Designing a minibinder against a bacterial cobalamin-binding domain

Our target is a bacterial protein containing a cobalamin, or vitamin B12, binding domain. The site we will look at combines parts of two helices with the loops around them.

Here is the target: MGVARHDEAQADGRGTATTPGPIRVVVAKPGLDGHDRGAKVIARALRDAGMEVIYTGLHQTPEQIVDTAIQEDADAIGLSILSGAHNTLFAKVIALLKERDADDIKVFGGGIIPEADIAPLKEQGVAEIFTPGATTTSIVEWVTANVRSLSA

And here is the starting binder, a helical design of 89 residues: PEEEEEDEELLEEMVDVFMDDLREENPDITEEQAEIIREVLRERLIEMAERVMEQYGFPNKIQALWYAMFMYGDEFMELARELLAELQQ

Predicted complex (target, then binder):
């Protein structure tokens, strides 16, 4: 009895040429924050839009988040931060991505982030910060349009 | 702006997260039980959003809903668990 092999492991040549695989997003909640079902709302909305979402869970270090994003070949990292540590945590993730030559991975975030901190965070390399006024539709649209874009 | 329609979409998505977690914890939940719990969660989340909006002066319900979810999500999840336990007596 020979081994019956399923030859359907071949990638879809025509579809993959014009329709790359699903956008992959790591959604993480770094620091010491407790449960944040807001991050789950975002993760669910991204999944409903057809994206692959890796939800890392609570209390991940910046190193763990970046490791996961690289290992999973993610297009983006979404950080949900409710503590006052957002400036430090975003900066560390950005620096780690640069150190590992993975800064093509887009970083976006949300949570309770003071408006005065948003422009400085974007200057450090954060692609977008969503304030609590954002809808899930607007977040999904931004991710769809921006995380695989070729920014110069 | 289309804030009323966006408020309702966000609210439903937030309730969906609680129901996803509840169904994962209780795979035998019935559709009737789920509908009852969804309705209570929706009402309580709206009530909390309105209270927070008035108390803190948020300019719209979307901001208040996000705040309620961030600050009181665990309480709503515990409410969902308690309601299910009562319905399954």
């Amino acid at each position: 009895m020979g081994v019956a092999r399923h030859d359907e492991a071949q990638a879809d040549g025509r579809g993959t040429a014009t329709t790359p695989g699903p956008i992959r997003v790591v959604v993480a909640k770094p620091g010491l924050d407790g449960h944040d079902r807001g991050a789950k709302v975002i993760a669910r909305a991204l999944r409903d839009a057809g994206m692959e979402v890796i939800y890392t869970g609570l209390h991940q270090t910046p190193e763990q988040i970046v490791d996961t994003a690289i290992q999973e070949d993610a297009d983006a990292i979404g950080l949900s931060i409710l503590s006052g540590a957002h400036n430090t945590l975003f900066a560390k993730v950005i620096a780690l991505l640069k150190e590992r030559d993975a800064d093509d991975i887009k970083v976006f975030g949300g949570g309770i982030i003071p408006e005065a901190d948003i422009a400085p965070l974007k200057e450090q390399g954060v692609a977008e910060i969503f304030t609590p006024g954002a809808t899930t539709t607007s977040i999904v649209e931004w991710v769809t349009a921006n995380v695989r874009s070729l920014s110069a | 702006p289309e804030e009323e329609e966006e408020d309702e979409e966000l609210l439903e998505e937030m309730v969906d997260v609680f129901m996803d977690d509840l169904r994962e914890e209780n795979p035998d939940i019935t559709e009737e039980q789920a509908e009852i719990i969804r309705e209570v969660l929706r009402e309580r989340l709206i009530e909390m959003a309105e209270r927070v909006m008035e108390q803190y002066g948020f300019p719209n319900k979307i901001q208040a809903l996000w705040y309620a979810m961030f600050m009181y999500g665990d309480e709503f999840m515990e409410l969902a668990r308690e309601l299910l336990a009562e319905l399954q007596q």

Nothing here was measured in a laboratory; the structures and the effects on binding are all computed.

On the target, one helix presents the basic residues Arg37, Lys40 and Arg44 alongside nonpolar Val41 and Ile42, with His35 and Asp36 just before it. Nearby lie Leu82, Ile112 and a stretch running from Pro132 to Thr137. The binder meets this surface with its first and third helices. The first sets Asp16, Asp20 and Asp21 against the basic residues, and the third supplies the aromatic rings of Trp66 and Phe70. Each mutant is made from the running best and compared with it.

We begin with p.Phe70Met, which is predicted to be an affinity-neutral change. The binder's Phe70 rests against target Gly38, Leu82, Gly111 and Ile112. Methionine keeps Leu82 and Gly111 and reaches Pro132, while binder Met69 picks up target Val41. A flexible nonpolar chain seems able to stand in for the ring. The starting design stays.

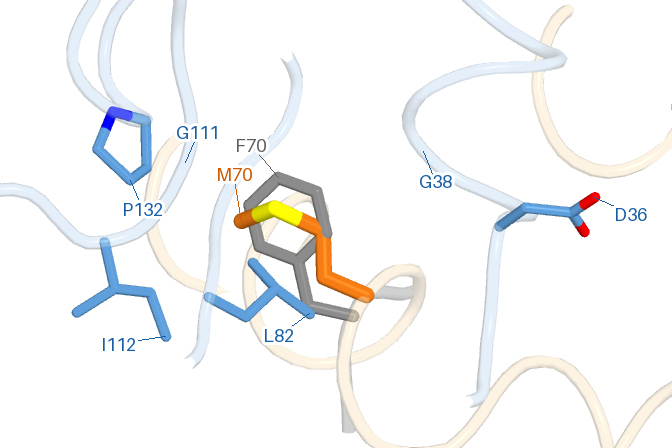
The p.Phe70Met edit near target Leu82, Gly111, Ile112 and Pro132, with the old side chain gray, the new one orange and target residues blue. Each close-up shows one of several predicted models, with close polar atoms joined by dashes; the text follows the consensus of the predictions, so the two can differ.

Next, p.Gly73Glu improves predicted affinity for the target. Glycine, in the binder's third helix, makes no lasting contact. Glutamate lies against target His35 and Arg37, forming a salt bridge with the arginine and a hydrogen bond to its backbone. An empty position has acquired a complementary charge, which probably explains the gain. This becomes the running best.

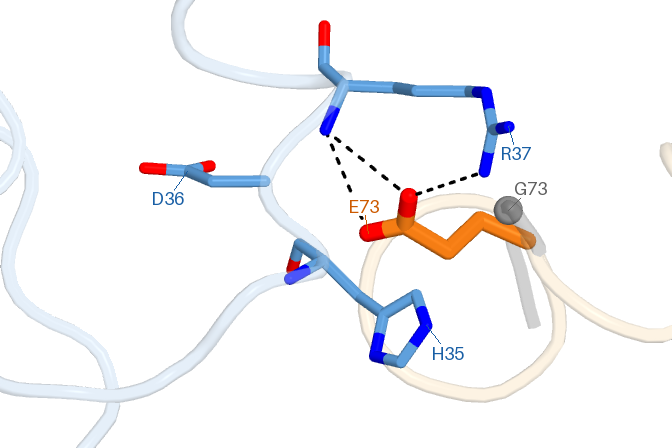
The p.Gly73Glu edit beside target His35, Asp36 and Arg37.

The mutant p.Val17Glu + p.Glu73Trp is expected to make the binder far less potent. Binder Val17 had been nestled against target Arg37, Lys40 and Val41, and Glu73 paired with Arg37. The mutant has no reliably placed complex, so we cannot read new contacts. Burying a charge at 17 or swapping the acid at 73 for a bulky ring could each be responsible. Neither edit is kept.

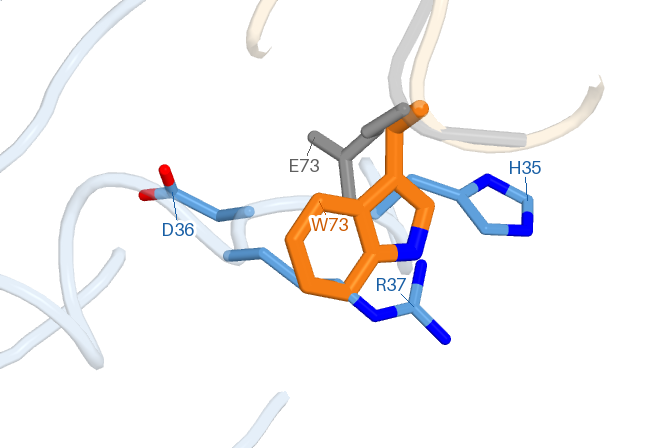
The p.Glu73Trp edit near target His35, Asp36 and Arg37, with the mutant laid onto the earlier design's pose.

For p.Glu9Leu, the predicted effect on affinity is strongly beneficial. Glu9, in the binder's first helix, hydrogen-bonds to target Thr137. Leucine only grazes Thr136 and Thr137, and binder Glu6 now makes the hydrogen bond to Thr137. Leucine may favor the helix or ease repulsion among neighboring acids, but the contacts do not explain so large a gain. We carry it forward.

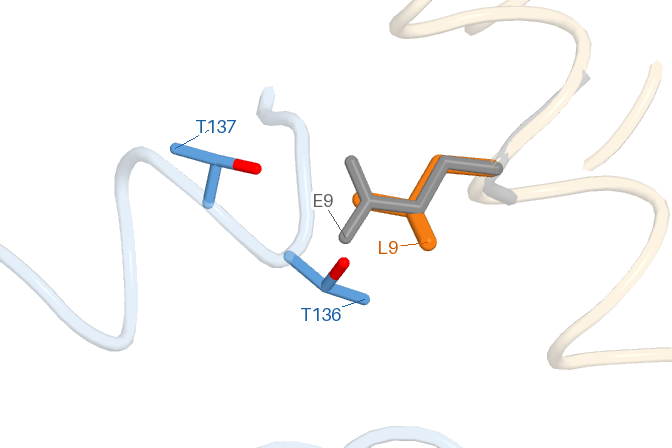
The p.Glu9Leu edit beside target Thr136 and Thr137.

The computed verdict on p.Glu13Gln + p.Met69Leu is beneficial. Binder Gln13 touches and hydrogen-bonds to target Thr136 as glutamate did, and Leu69 leans on target Arg37 as methionine did. What changes is elsewhere: binder Tyr67 and Phe70 both gain contact with target Pro132. The third helix may be seated better, though we cannot credit either edit alone. Both join the running best.

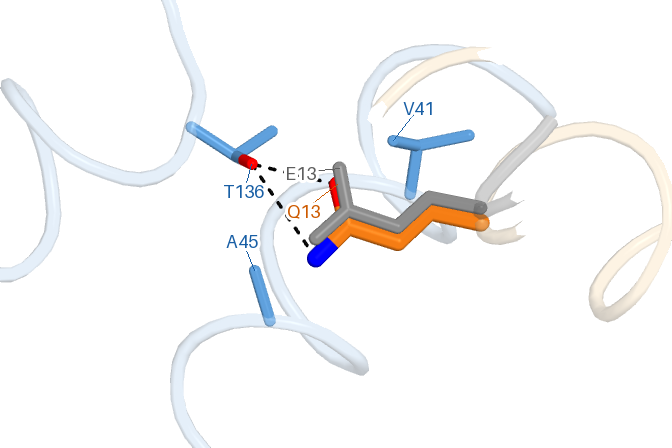
The p.Glu13Gln edit with target Val41, Ala45 and Thr136.

Now p.Glu39Ala, which the prediction treats as affinity-neutral. This position is in the binder's second helix, and neither glutamate nor alanine has a persistent contact with the target. Removing a charge away from the interface seems to matter little, and the running best stands.

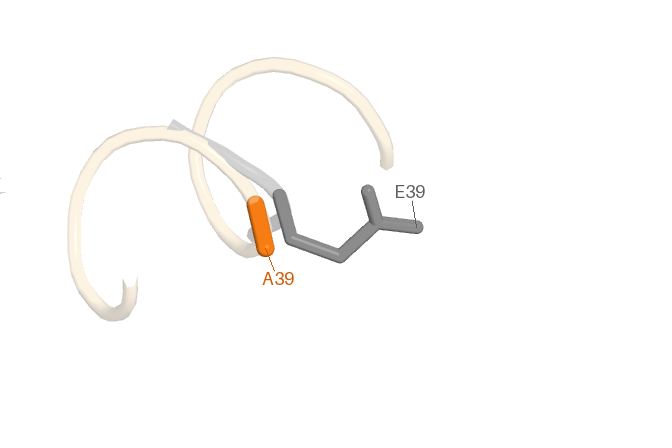
The p.Glu39Ala edit, with no target residue close enough to draw.

The edit p.Pro59Thr leaves predicted affinity about as it is. In this binder loop, neither residue engages the target consistently. Binder Glu6 loses its packing against target Thr137, at no evident cost. The loop apparently does not need proline's rigidity, but we keep the running best.

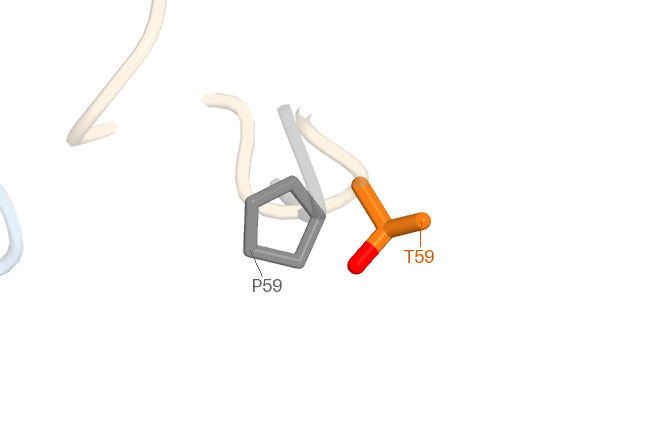
The p.Pro59Thr edit, with no target residue near enough to be shown.

With p.Lys61Met + p.Phe70Tyr, the binder is expected to be about equally potent. Binder position 61 makes no regular target contact in either form. Tyr70 retains phenylalanine's contacts with target Leu82 and Ile112 but lets go of Pro132. The patch seems to accept a ring with a hydroxyl, and neither edit is adopted.

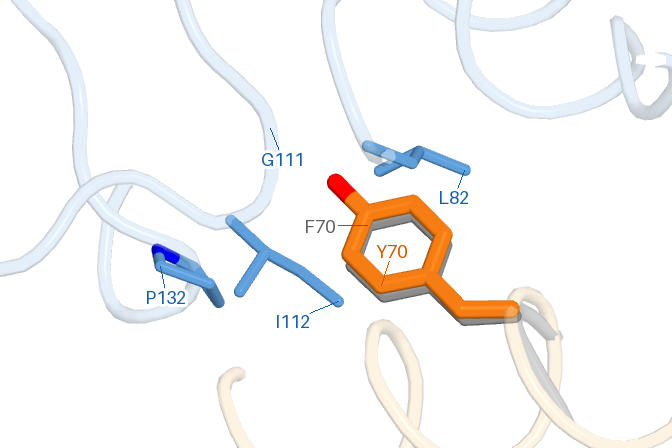
The p.Phe70Tyr edit among target Leu82, Gly111, Ile112 and Pro132.

For p.Glu6Gln, essentially no effect on affinity is expected. Binder Glu6 lies against target Thr135 and Thr137 and hydrogen-bonds to the latter. Glutamine packs only against Thr135, but preserves the hydrogen bond. Threonine's hydroxyl can pair with an amide or an acid, so the charge appears dispensable. Glutamate stays.

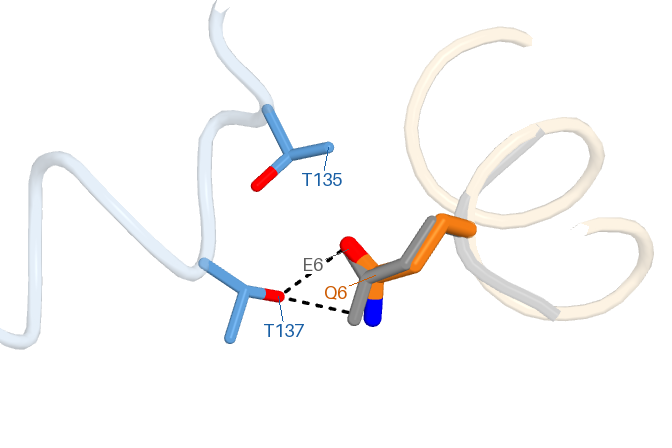
The p.Glu6Gln edit beside target Thr135 and Thr137.

The computed verdict on p.Phe70Ser is detrimental. The binder gives up the ring's contacts with target Leu82, Ile112 and Pro132, and Ser70 offers only a backbone hydrogen bond to His35. Binder Trp66 and Tyr67 also slip off Pro132. Since methionine and tyrosine were tolerated, the likely requirement is enough nonpolar bulk to cover the patch. We keep phenylalanine.

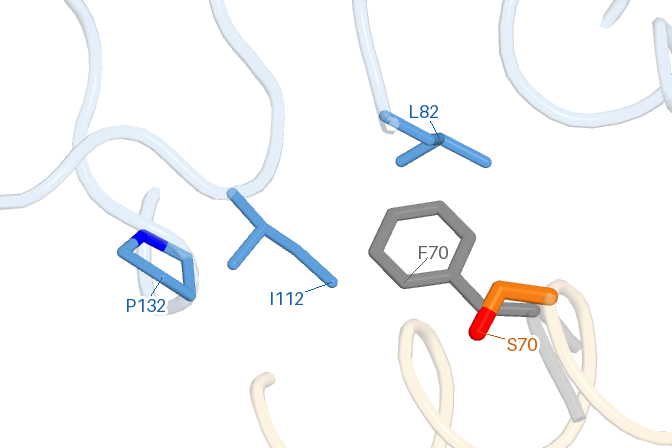
The p.Phe70Ser edit near target Leu82, Ile112 and Pro132.

In the modelled complex, p.Glu73Arg is a strongly affinity-reducing change. Binder Glu73 pairs with target Arg37, despite sitting near acidic Asp36. With arginine there is no dependable pose to inspect. A long, positive side chain facing Arg37 would plausibly bring both repulsion and crowding, and since this is worse than what we infer for an empty position, more than a lost salt bridge may be involved. Glu73 stays.

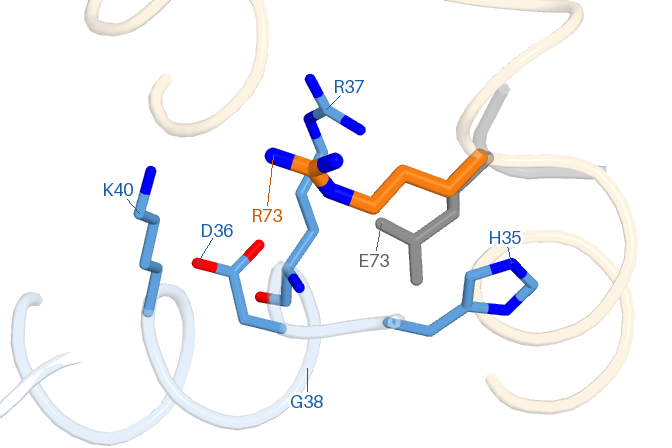
The p.Glu73Arg edit near target His35, Asp36, Arg37 and Lys40, with the mutant laid onto the earlier design's pose.

Then p.Gln63His leaves modelled affinity roughly unchanged. Binder Gln63 touches target Pro132, and histidine adds Gly133. However, binder Tyr67 and Phe70 lose Pro132, and Trp66 loses target Gly38. The gains and losses may simply offset one another, and the edit is not carried forward.

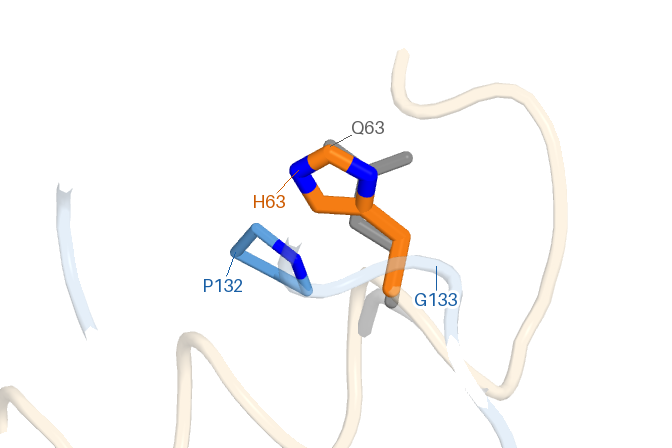
The p.Gln63His edit beside target Pro132 and Gly133.

The mutant p.Leu9Arg + p.Met77Arg is predicted to bind far less potently. Binder Arg9 hydrogen-bonds to target Thr137, which leucine only brushed. Arg77 forms a salt bridge with target Asp36, but puts a positive charge next to Arg37, where methionine had packed. Binder Trp66 also loses target Gly38. Repulsion at 77 and the loss of Leu9 are both plausible causes, and new polar contacts evidently do not ensure a better prediction. We keep neither edit.

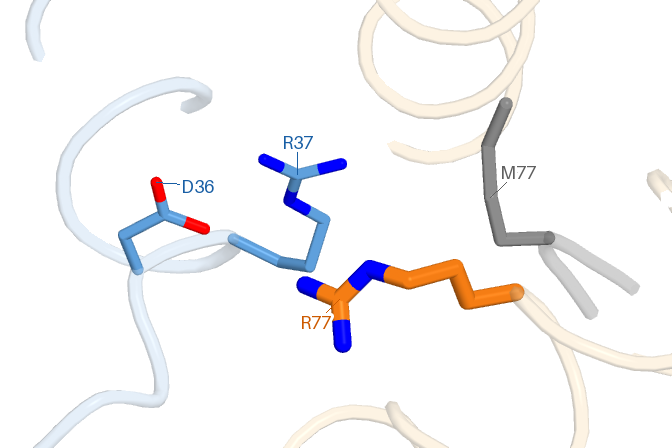
The p.Met77Arg edit beside target Asp36 and Arg37.

For p.Glu6Asn + p.Leu69Ile, the expected effect on affinity is detrimental. Binder Asn6 still touches target Thr135 but loses Thr137, hydrogen bond included. Ile69 keeps leucine's contact with target Arg37. Binder Tyr67 and Phe70 leave Pro132, while Gln63 gains target Gly133 and Phe70 a backbone hydrogen bond to His35. Asparagine may be too short, or branched isoleucine may sit poorly in the helix; we cannot separate the two. The running best stands.

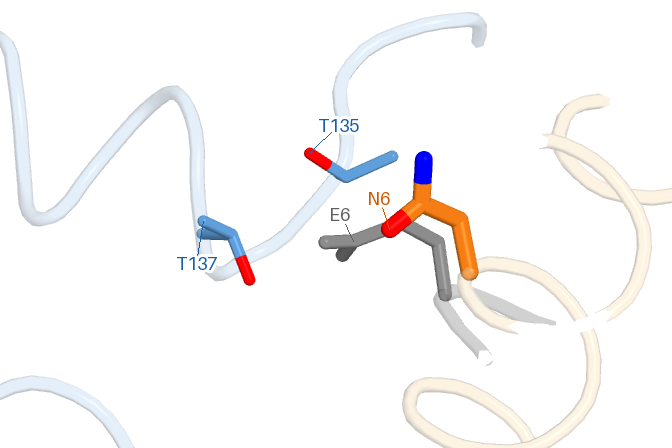
The p.Glu6Asn edit beside target Thr135 and Thr137.

The computed verdict on p.Glu6Leu + p.Asp21Leu is strongly detrimental. Binder Leu6 loses glutamate's hold on target Thr135 and Thr137. Leu21 touches target Arg37, but cannot replace aspartate's salt bridges to Arg37 and Lys40. Binder Val17 and Met77 also lose Arg37, and Trp66 loses Gly38. Both edits remove polar pairings, so either or both could account for the drop. Neither is retained.

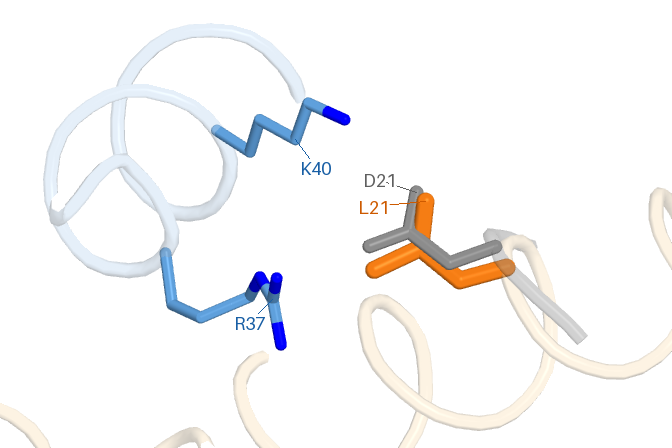
The p.Asp21Leu edit beside target Arg37 and Lys40.

The edit p.Ile62Ala is predicted to be an affinity-reducing change. Binder Ile62 sits on target Gly133 and Thr135, whereas alanine hardly reaches that loop. Binder Trp66 and Tyr67 lose Pro132, and Gln13 gains target Ala45. Binder Glu6 moves its hydrogen bond from Thr137 to Thr135 and approaches the like-charged target Glu141. Isoleucine's bulk probably helps position the surrounding interface, and it stays.

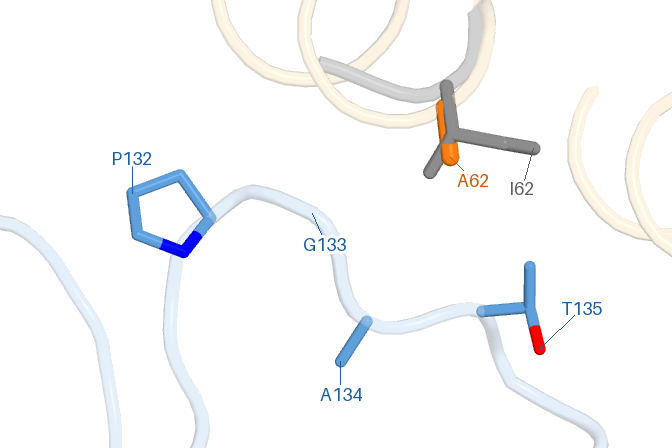
The p.Ile62Ala edit beside target Pro132, Gly133, Ala134 and Thr135.

With p.Asp74Glu, predicted affinity is much as before. Binder Asp74 hydrogen-bonds to target His35 and forms a salt bridge with Arg37. The longer glutamate keeps the salt bridge and drops the hydrogen bond, suggesting that the charge matters more than the exact reach. Aspartate remains.

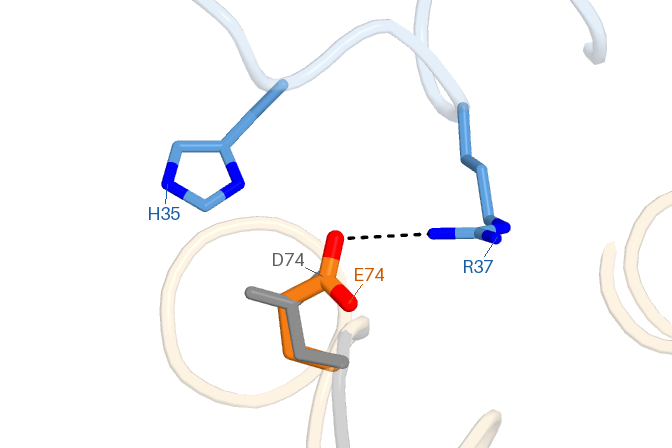
The p.Asp74Glu edit beside target His35 and Arg37.

The best design overall is therefore p.Glu9Leu + p.Glu13Gln + p.Met69Leu + p.Gly73Glu. It is predicted to bind far better than the start, with a confidently modelled interface.

Its sequence is: PEEEEEDELLLEQMVDVFMDDLREENPDITEEQAEIIREVLRERLIEMAERVMEQYGFPNKIQALWYALFMYEDEFMELARELLAELQQ

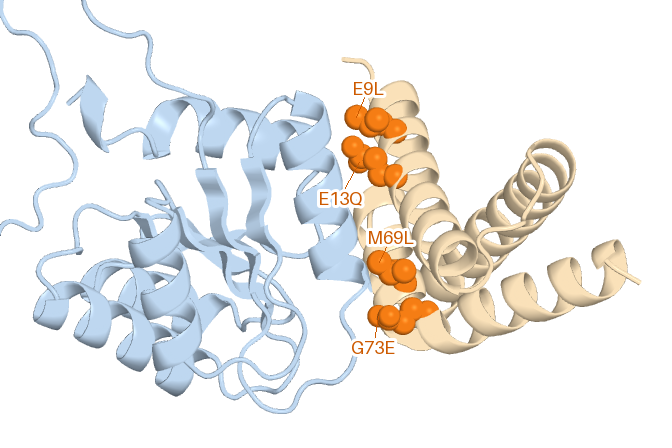
The whole final complex, with the target pale blue, the binder pale orange and the side chains that differ from the start as orange spheres.

So what does this target want? The predictions favor acids facing its basic helix. Binder Glu73 against target Arg37 is the clearest case, joined by Asp21 and either acid at 74. Binder Asp16 and Asp20 pair with target Arg44, though neither was varied.

They also favor nonpolar bulk across the neighboring surface: isoleucine over alanine at binder position 62, and phenylalanine, methionine or probably tyrosine at 70, against target Leu82 and its neighbors. Binder Trp66, also never varied, spans target Val41, Ile42 and Pro132, with Val17 packed on Val41 as well. Near the target's threonines, the predictions favor leucine at binder position 9 and accept glutamate or glutamine at 6. Gln13 and Leu69 are supported only as a pair.

What they disfavor is arginine at binder position 73 and small side chains at 62 or 70. On the weaker evidence of double mutants, they also caution against charge at 17, tryptophan at 73, arginine at 9 or 77, leucine at 6 or 21, and asparagine at 6 together with isoleucine at 69.